# Reshaping a minibinder against the CRP-like protein Clp

An arginine on a helix of the target, the bacterial CRP-like protein Clp, distinguished this site: it hydrogen-bonded to the backbone of an 84-residue minibinder, around the end of the binder's first helix. All structures and binding outcomes here were computed, and none was measured in an assay.

Target sequence: MRQIDIGRVLANLPLFQQLRESELTNLAAGTREVGLSKGQILFQKGTPLDGFYVVVHGQIKLAFSSPQGHEKVVSIVGPGQSFGEAVMFMEKPCPVFAQALEDTRLLYIAKQGIFAAIDHDSAFARRMLAGLSMRLHGLIRDVEDYSLHSSTQRVIGFLLQLAGTSAGGPVEFELPASKHIIASRLNLTPETLSRILHGLSELGQIAVKGRRITVLDMARLRQFDELPRPPCAKDG

Starting binder sequence: DDDDDDDAFIELLFILSELFNNARSPESIREKLSEARDILREHGLDDRFDPNSSELDFLFSLFRMVFRRFFGDDDDVFSFFRSR

A model of the two together, with the target as the first chain:
Amino acid sequence: MRQIDIGRVLANLPLFQQLRESELTNLAAGTREVGLSKGQILFQKGTPLDGFYVVVHGQIKLAFSSPQGHEKVVSIVGPGQSFGEAVMFMEKPCPVFAQALEDTRLLYIAKQGIFAAIDHDSAFARRMLAGLSMRLHGLIRDVEDYSLHSSTQRVIGFLLQLAGTSAGGPVEFELPASKHIIASRLNLTPETLSRILHGLSELGQIAVKGRRITVLDMARLRQFDELPRPPCAKDG
Amino acid sequence: DDDDDDDAFIELLFILSELFNNARSPESIREKLSEARDILREHGLDDRFDPNSSELDFLFSLFRMVFRRFFGDDDDVFSFFRSR
């Protein structure tokens, strides 16, 4: 599709998710399309950015030259992703150059339009702050969920070590210490360890009876990747 | 000359930006945090972080360190994220 619904693309950006339709329309009116051929440089290191970019199609490399003359790639930005807004808001020179890795289509959102709206409409500014706050809250929750997922892999590794190298059928063993001691050795709270063991049991990966653990299928547990997201993810 | 430290902070700035704007899955978050830790290690900055801290404490410490590097002592407003 060659036509871009600019307002819809902007509405998906975290900072703009709480804006009214009229505010998005105003920003879209000041937003421009930028086309790049493969290999084309969008901007050089040190460029003051008077706006920021969203990739609609293609890929952008953000990089700098090392003292040895080699490129050091710091990010590859793809469709739906944005770049440049932090240095734009802070009004600092951009520390990297930007280059298209393929034929690329971008939106360029002008700083002037955003700053003018902030200066003249405190409700607009408050809605942007709401979007920022909601994204920060979501990111914090996602990082905590990642920590639980990583914790699950530590527990699985521990259980597999205890179960040994048996092939096939169920393997039963006792936990070698209290949950407090095991949790400490795995760098977990006892509550997190208990939650993980319960989750694995509910999903049919293990059976738990006191200290006795049964691994129902060694290969399946070895391939298990994640527990479902905890209920506290609900915003209520 | 401390150009290597500047390179590290630029890379970390873009990891934080990508986490805020673009991270959509546990895998992408894990990858970016792992990349941040690798950058810190490669530049000898990892000793400024508690290896036993939670991933969330790591993220806040990382954010604070990068922001101080680029915005310095001119802006004490970011001190509201300090822990007691």

That arginine was target R135. Initially, binder helix 1 also lay against the target's strands, while helices 2 and 3 met the helical stretch from target I140 to Y146. Each step made substitutions in the reference, meaning the best design so far, and was judged against it.

## Step 1: F20I and F81L

Relative to the starting design, F20I with F81L was predicted to benefit binding. In helix 1, F20 had rested against target P14, L132 and R135. Isoleucine kept the backbone hydrogen bond to R135 and settled against target L132 and L136, which may suit a compact aliphatic side chain. Position 81, in helix 4, had no lasting target contact before or after, though its contribution could not be excluded. This design became the reference.

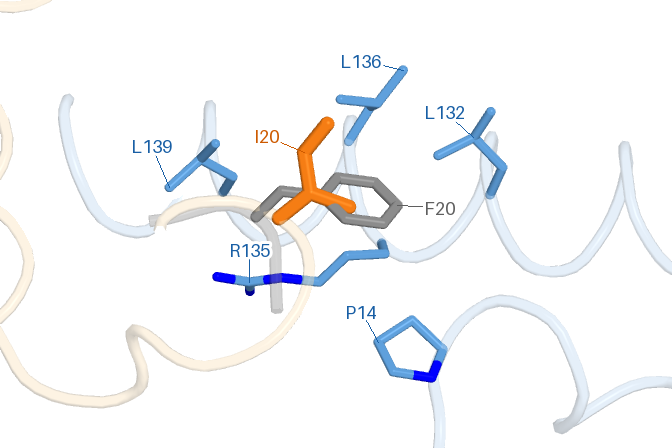
F20I, with the old side chain in gray, the new one in orange, and target P14, L132, R135, L136 and L139 in blue. Only one of the repeated predictions is pictured each time, with dashes for its possible hydrogen bonds; the text counts only contacts that most of the models share.

## Step 2: I20E and R30L

The I20E/R30L variant was expected to bind far less avidly than the reference. It could not be placed reliably on the target, leaving only the old contacts as clues. Glutamate probably put a charge against target L132 and L136, and leucine in helix 2 could not reproduce the hydrogen bond from R30 to target Y146. Neither substitution was kept.

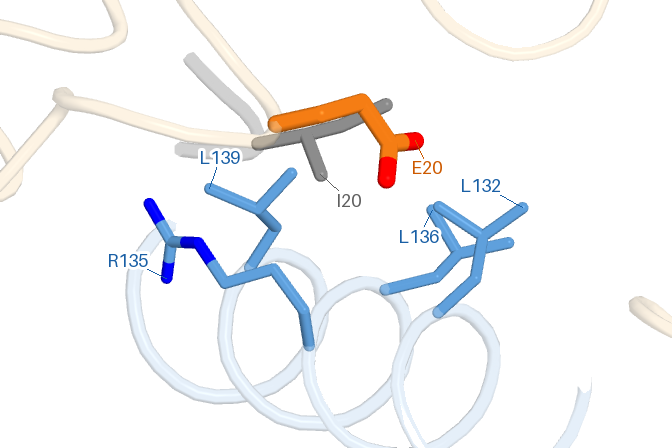
I20E beside target L132, R135, L136 and L139.

## Step 3: F14L and L56A

F14L with L56A: little change in predicted binding. In helix 1, F14 had occupied a patch formed by target L62, V74, C94, P95 and V96, whereas leucine met target F64 and P95. In helix 3, L56A gave up target I140 and V143 but retained E144. The binder shifted, and new contacts, including a salt bridge from its E11 to target K72, may have offset the losses. The reference stayed.

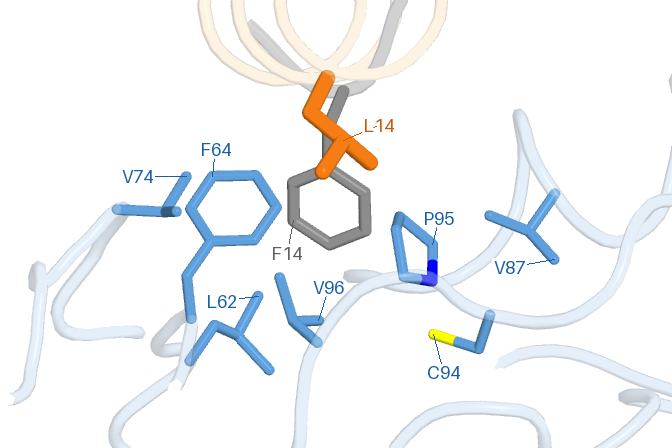
F14L among target L62, F64, V74, P95 and V96.

## Step 4: N22Q and F63Q

Introduced together, N22Q and F63Q severely compromised the predicted affinity. N22, ending helix 1, had touched target Q81 and hydrogen-bonded to the backbone of S82, while F63 in helix 3 had covered target L136. No dependable arrangement emerged for the variant. A longer amide might have spoiled the hydrogen bond, or a polar residue the hydrophobic packing. Both were discarded.

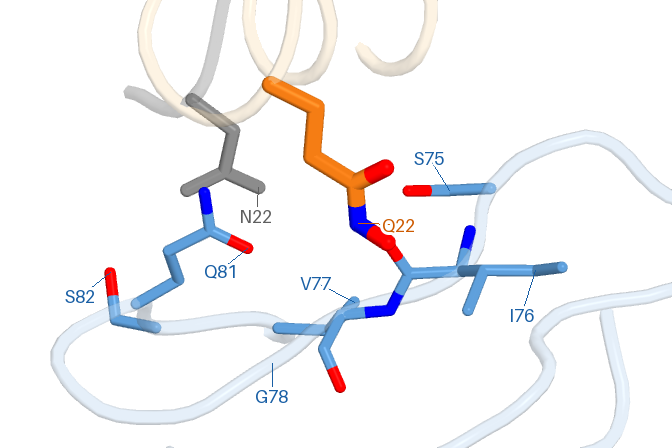
N22Q near target S75, V77, Q81 and S82.

## Step 5: N21M and R30K

Carrying N21M and R30K, the binder formed a stronger modelled interaction than the reference did. In helix 1, methionine surrendered the hydrogen bond from N21 to target E85, but still lay against that residue and reached target P14 and L15. K30 likewise stayed against target Y146 without arginine's hydrogen bond, and binder I15 picked up target V74. Added nonpolar burial plausibly outweighed the lost bonds. Both substitutions entered the reference.

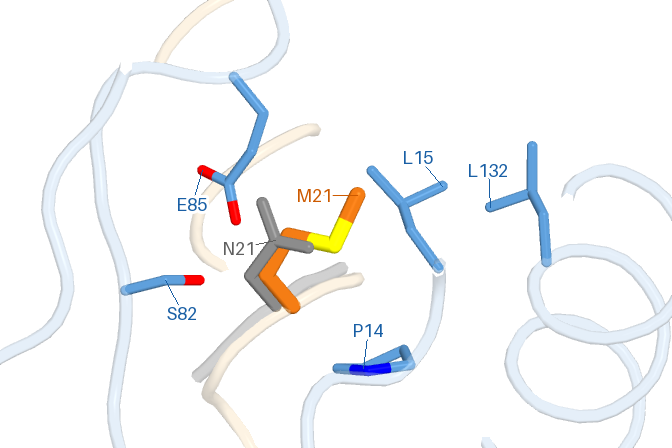
N21M with target P14, L15, S82, E85 and L132.

## Step 6: R24S and E27L

R24S with E27L was predicted to be detrimental to binding. Binder R24, in the loop after helix 1, had leaned on target R135 despite their like charges, and serine lost that contact. Position 27, in helix 2, did not consistently reach the target as either residue. The packing may have been worth more than relief from repulsion, although the contacts offered only a thin explanation. The pair was dropped.

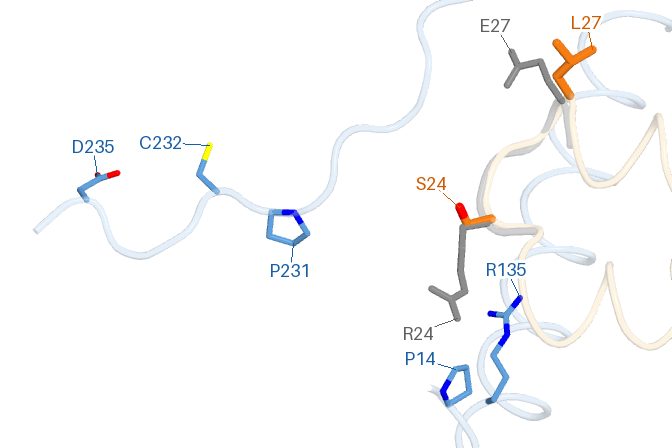
R24S and E27L with target P14, R135, P231, C232 and D235.

## Step 7: F14Y and F60W

The F14Y/F60W variant was computed to bind much less avidly than the reference. Tyrosine retained most of the neighbours of F14 but lost target C94, and binder I15 left target V74. In helix 3, the bulkier tryptophan failed to keep the contact F60 had made with target I140. Burying a hydroxyl in a nonpolar patch and uncovering I140 could each have been costly. The reference stood.

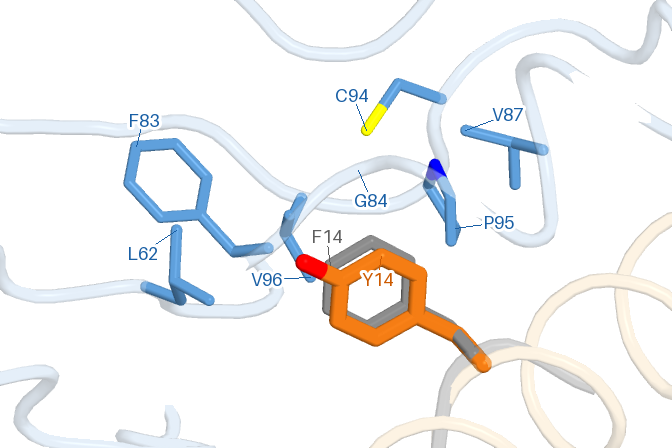
F14Y among target L62, V87, C94, P95 and V96.

## Step 8: F14L and E42R

F14L with E42R: a worse predicted binder. Leucine held target P95 and V96 but no longer reached L62, V74 or C94. Position 42, in helix 2, only grazed target K72 either way, though arginine brought a like charge near it. Since F14L had been tolerated alongside L56A, the decline might have reflected the charge reversal, or lost packing that this time went uncompensated. Neither was retained.

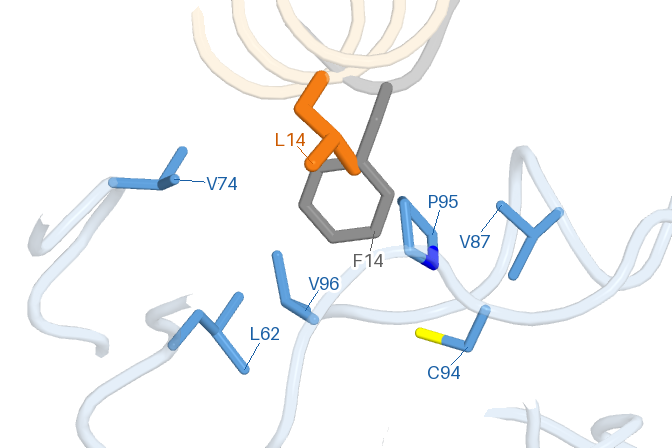
F14L beside target L62, V74, C94, P95 and V96.

## Step 9: I20F and N52F

Once introduced, I20F and N52F lowered the expected affinity. The restored phenylalanine kept the backbone hydrogen bond and spread over target L132, R135, L136 and L139, while F52, in a loop, turned a glancing contact with target N187 into packing. However, binder P26 lost target Y146, and binder I29 lost target L139. The added bulk may have eased helix 2 away, so that local gains cost contacts elsewhere. The reference was unchanged.

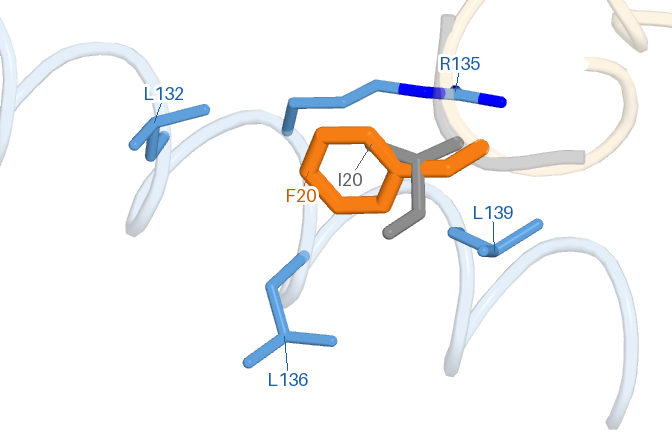
I20F against target L132, R135, L136 and L139.

## Step 10: L13I and I39M

With L13I and I39M, the binder's modelled interaction roughly matched that of the reference. In helix 1, I13 kept target M90 but lost A86. In helix 2, I39 had rested on target F64, whereas methionine merely brushed target K72. Both replacements remained hydrophobic, which perhaps made the thinner packing tolerable. They were not carried forward.

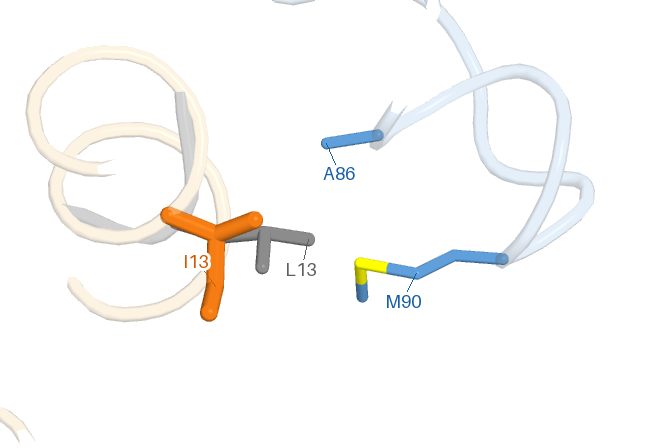
L13I next to target A86 and M90.

## Step 11: E18D and L59S

Relative to the reference, E18D with L59S was predicted to be highly detrimental to binding. Aspartate in helix 1 preserved the hydrogen bond to target S75, serine in helix 3 lost only a faint contact with target V143, and binder R24 slipped off target R135. These modest changes did not explain so large a decline, though reaching S75 with a shorter side chain might have strained the fit. The pair was rejected.

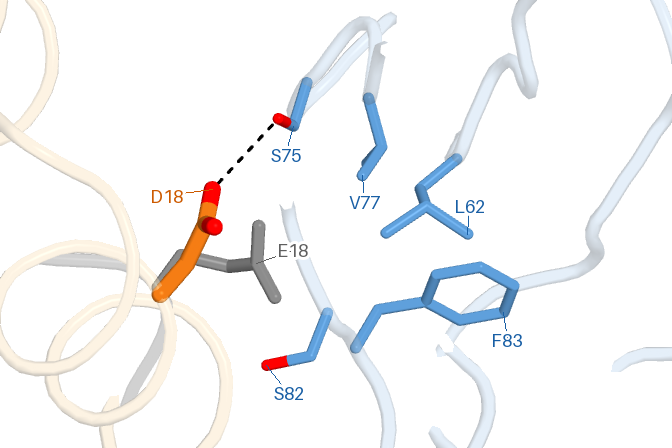
E18D with target L62, S75, V77, S82 and F83.

## Step 12: E11Q and E35R

The E11Q/E35R variant was expected to bind about as well as the reference. In helix 1, glutamine lay on target F64 just as glutamate had. In helix 2, E35 had skimmed target V73 and V74, while arginine reached F64 and hydrogen-bonded to the V73 backbone. Losses elsewhere may have cancelled the gain, as binder L19 and I29 both left target L139. The reference remained.

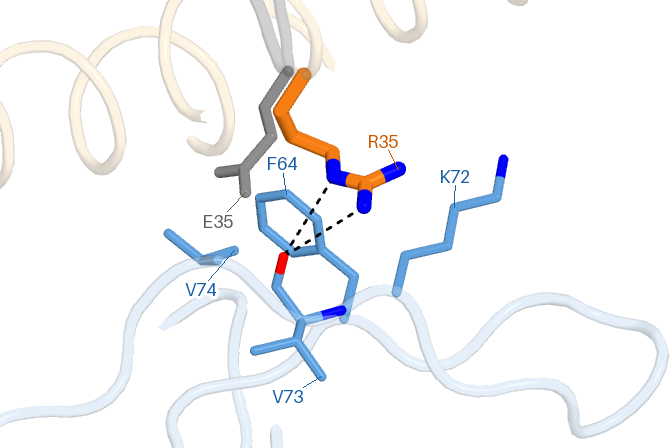
E35R near target F64, K72, V73 and V74.

## Step 13: F14Y and L19V

F14Y with L19V: a far worse binder by prediction. Tyrosine lost target C94 and P95, while valine in helix 1 preserved both the backbone hydrogen bond to target R135 and the packing against L139. Binder I15, R24 and I39 also lost contacts. A second large decline with F14Y suggested that the patch disfavoured a hydroxyl, although tyrosine was never tested alone and valine is a poorer helix former than leucine. Both were set aside.

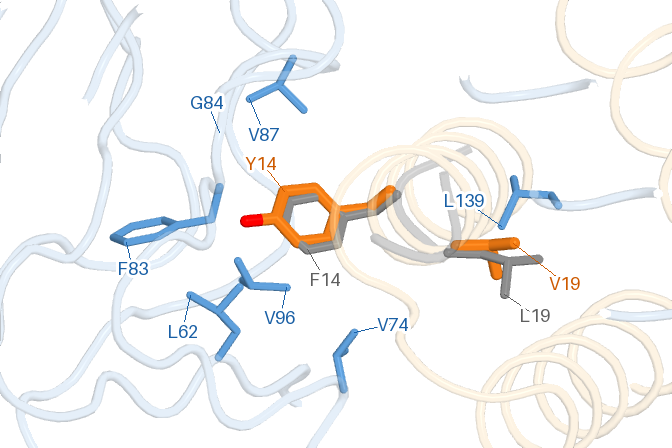
F14Y and L19V with target L62, V74, V87, V96 and L139.

## Step 14: E55D and R82M

Introduced into the binder, E55D and R82M improved the computed affinity. In helix 3, E55 had hardly reached target V143 and S147, whereas aspartate lay against target Y146 and hydrogen-bonded to it. Binder I29 also gained Y146. In helix 4, methionine replaced an unengaged arginine and covered target L136 and I140. Either the polar bond or the wider hydrophobic cover could have been responsible, and both substitutions joined the reference.

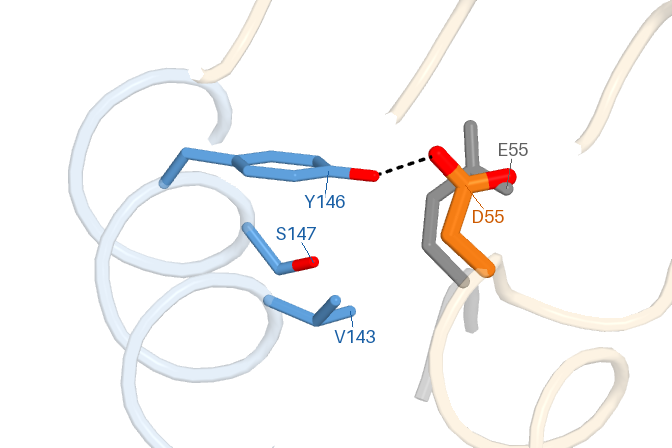
E55D beside target V143, Y146 and S147.

## Step 15: E11L and S83G

Bearing E11L and S83G, the binder formed a predicted interaction comparable to that of the reference. Leucine kept target F64 and added P95, while glycine in helix 4 gave up a marginal contact with target H137. Any benefit may have been balanced elsewhere: binder I39 and F63 lost their packing, and binder E18 approached the like charge of target E85. Neither substitution was adopted.

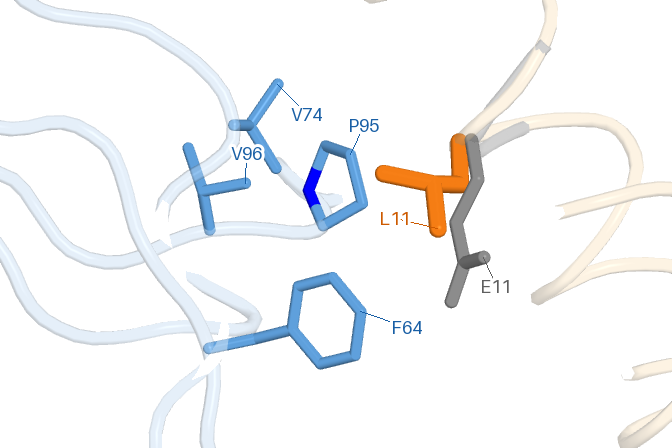
E11L with target F64, V74, P95 and V96.

## Step 16: M21E and D38A

M21E with D38A was expected to harm binding relative to the reference. Glutamate lost methionine's contacts with target P14 and L15 and put a negative charge beside target E85. In helix 2, alanine removed the salt bridge from D38 to target K72. Both changes looked electrostatically unfavourable, but their shares could not be separated. The reference held.

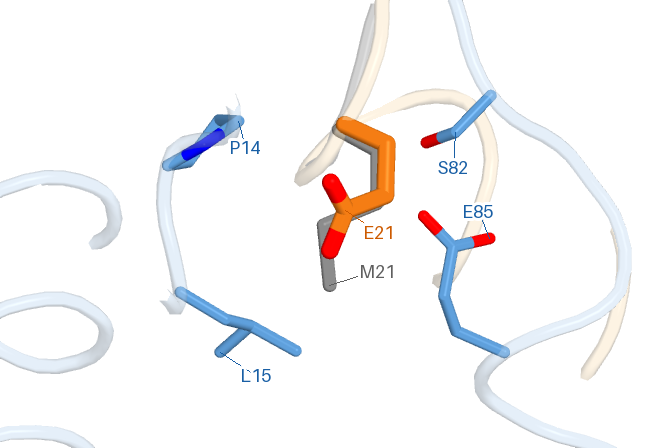
M21E near target P14, L15, S82 and E85.

## The resulting design

The best design was that of step 14, carrying F20I, N21M, R30K, E55D, F81L and R82M. It was predicted to bind far better than the start, and its interface was modelled with confidence.

Final binder sequence: DDDDDDDAFIELLFILSELIMNARSPESIKEKLSEARDILREHGLDDRFDPNSSDLDFLFSLFRMVFRRFFGDDDDVFSFLMSR

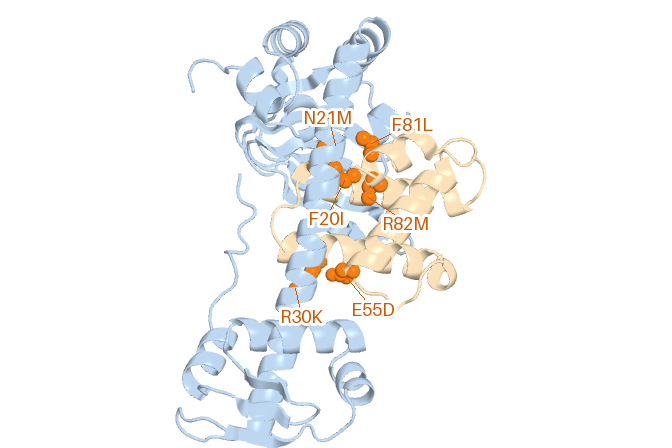
The whole final complex, with the target in pale blue, the binder in pale orange and side chains that differ from the start as orange spheres.

## What this target wanted from a binder

Because substitutions came in pairs, preferences at single positions remained inferences. The predictions favoured a largely hydrophobic face on binder helix 1: phenylalanine at 14 for the patch around target L62 and V96, compact isoleucine at 20 beside target L136, and methionine at 21 reaching target P14 and L15. Nonpolar binder F60, F63 and M82 extended the cover over target L136 and I140.

Around this core, the favoured design offered backbone at binder 19, 20 and 23 to target R135. It paired binder E18 with target S75, N22 with the target S82 backbone, D55 with target Y146, and acidic D38 and E42 with target K72. Binder positions 11, 13, 35 and 39 appeared more permissive.

The predictions disfavoured designs with tyrosine at binder 14, negative charge at 20 or 21, altered side-chain length at 18 or 22, tryptophan at 60, polar residues at 59 or 63, or loss of an acid facing target K72.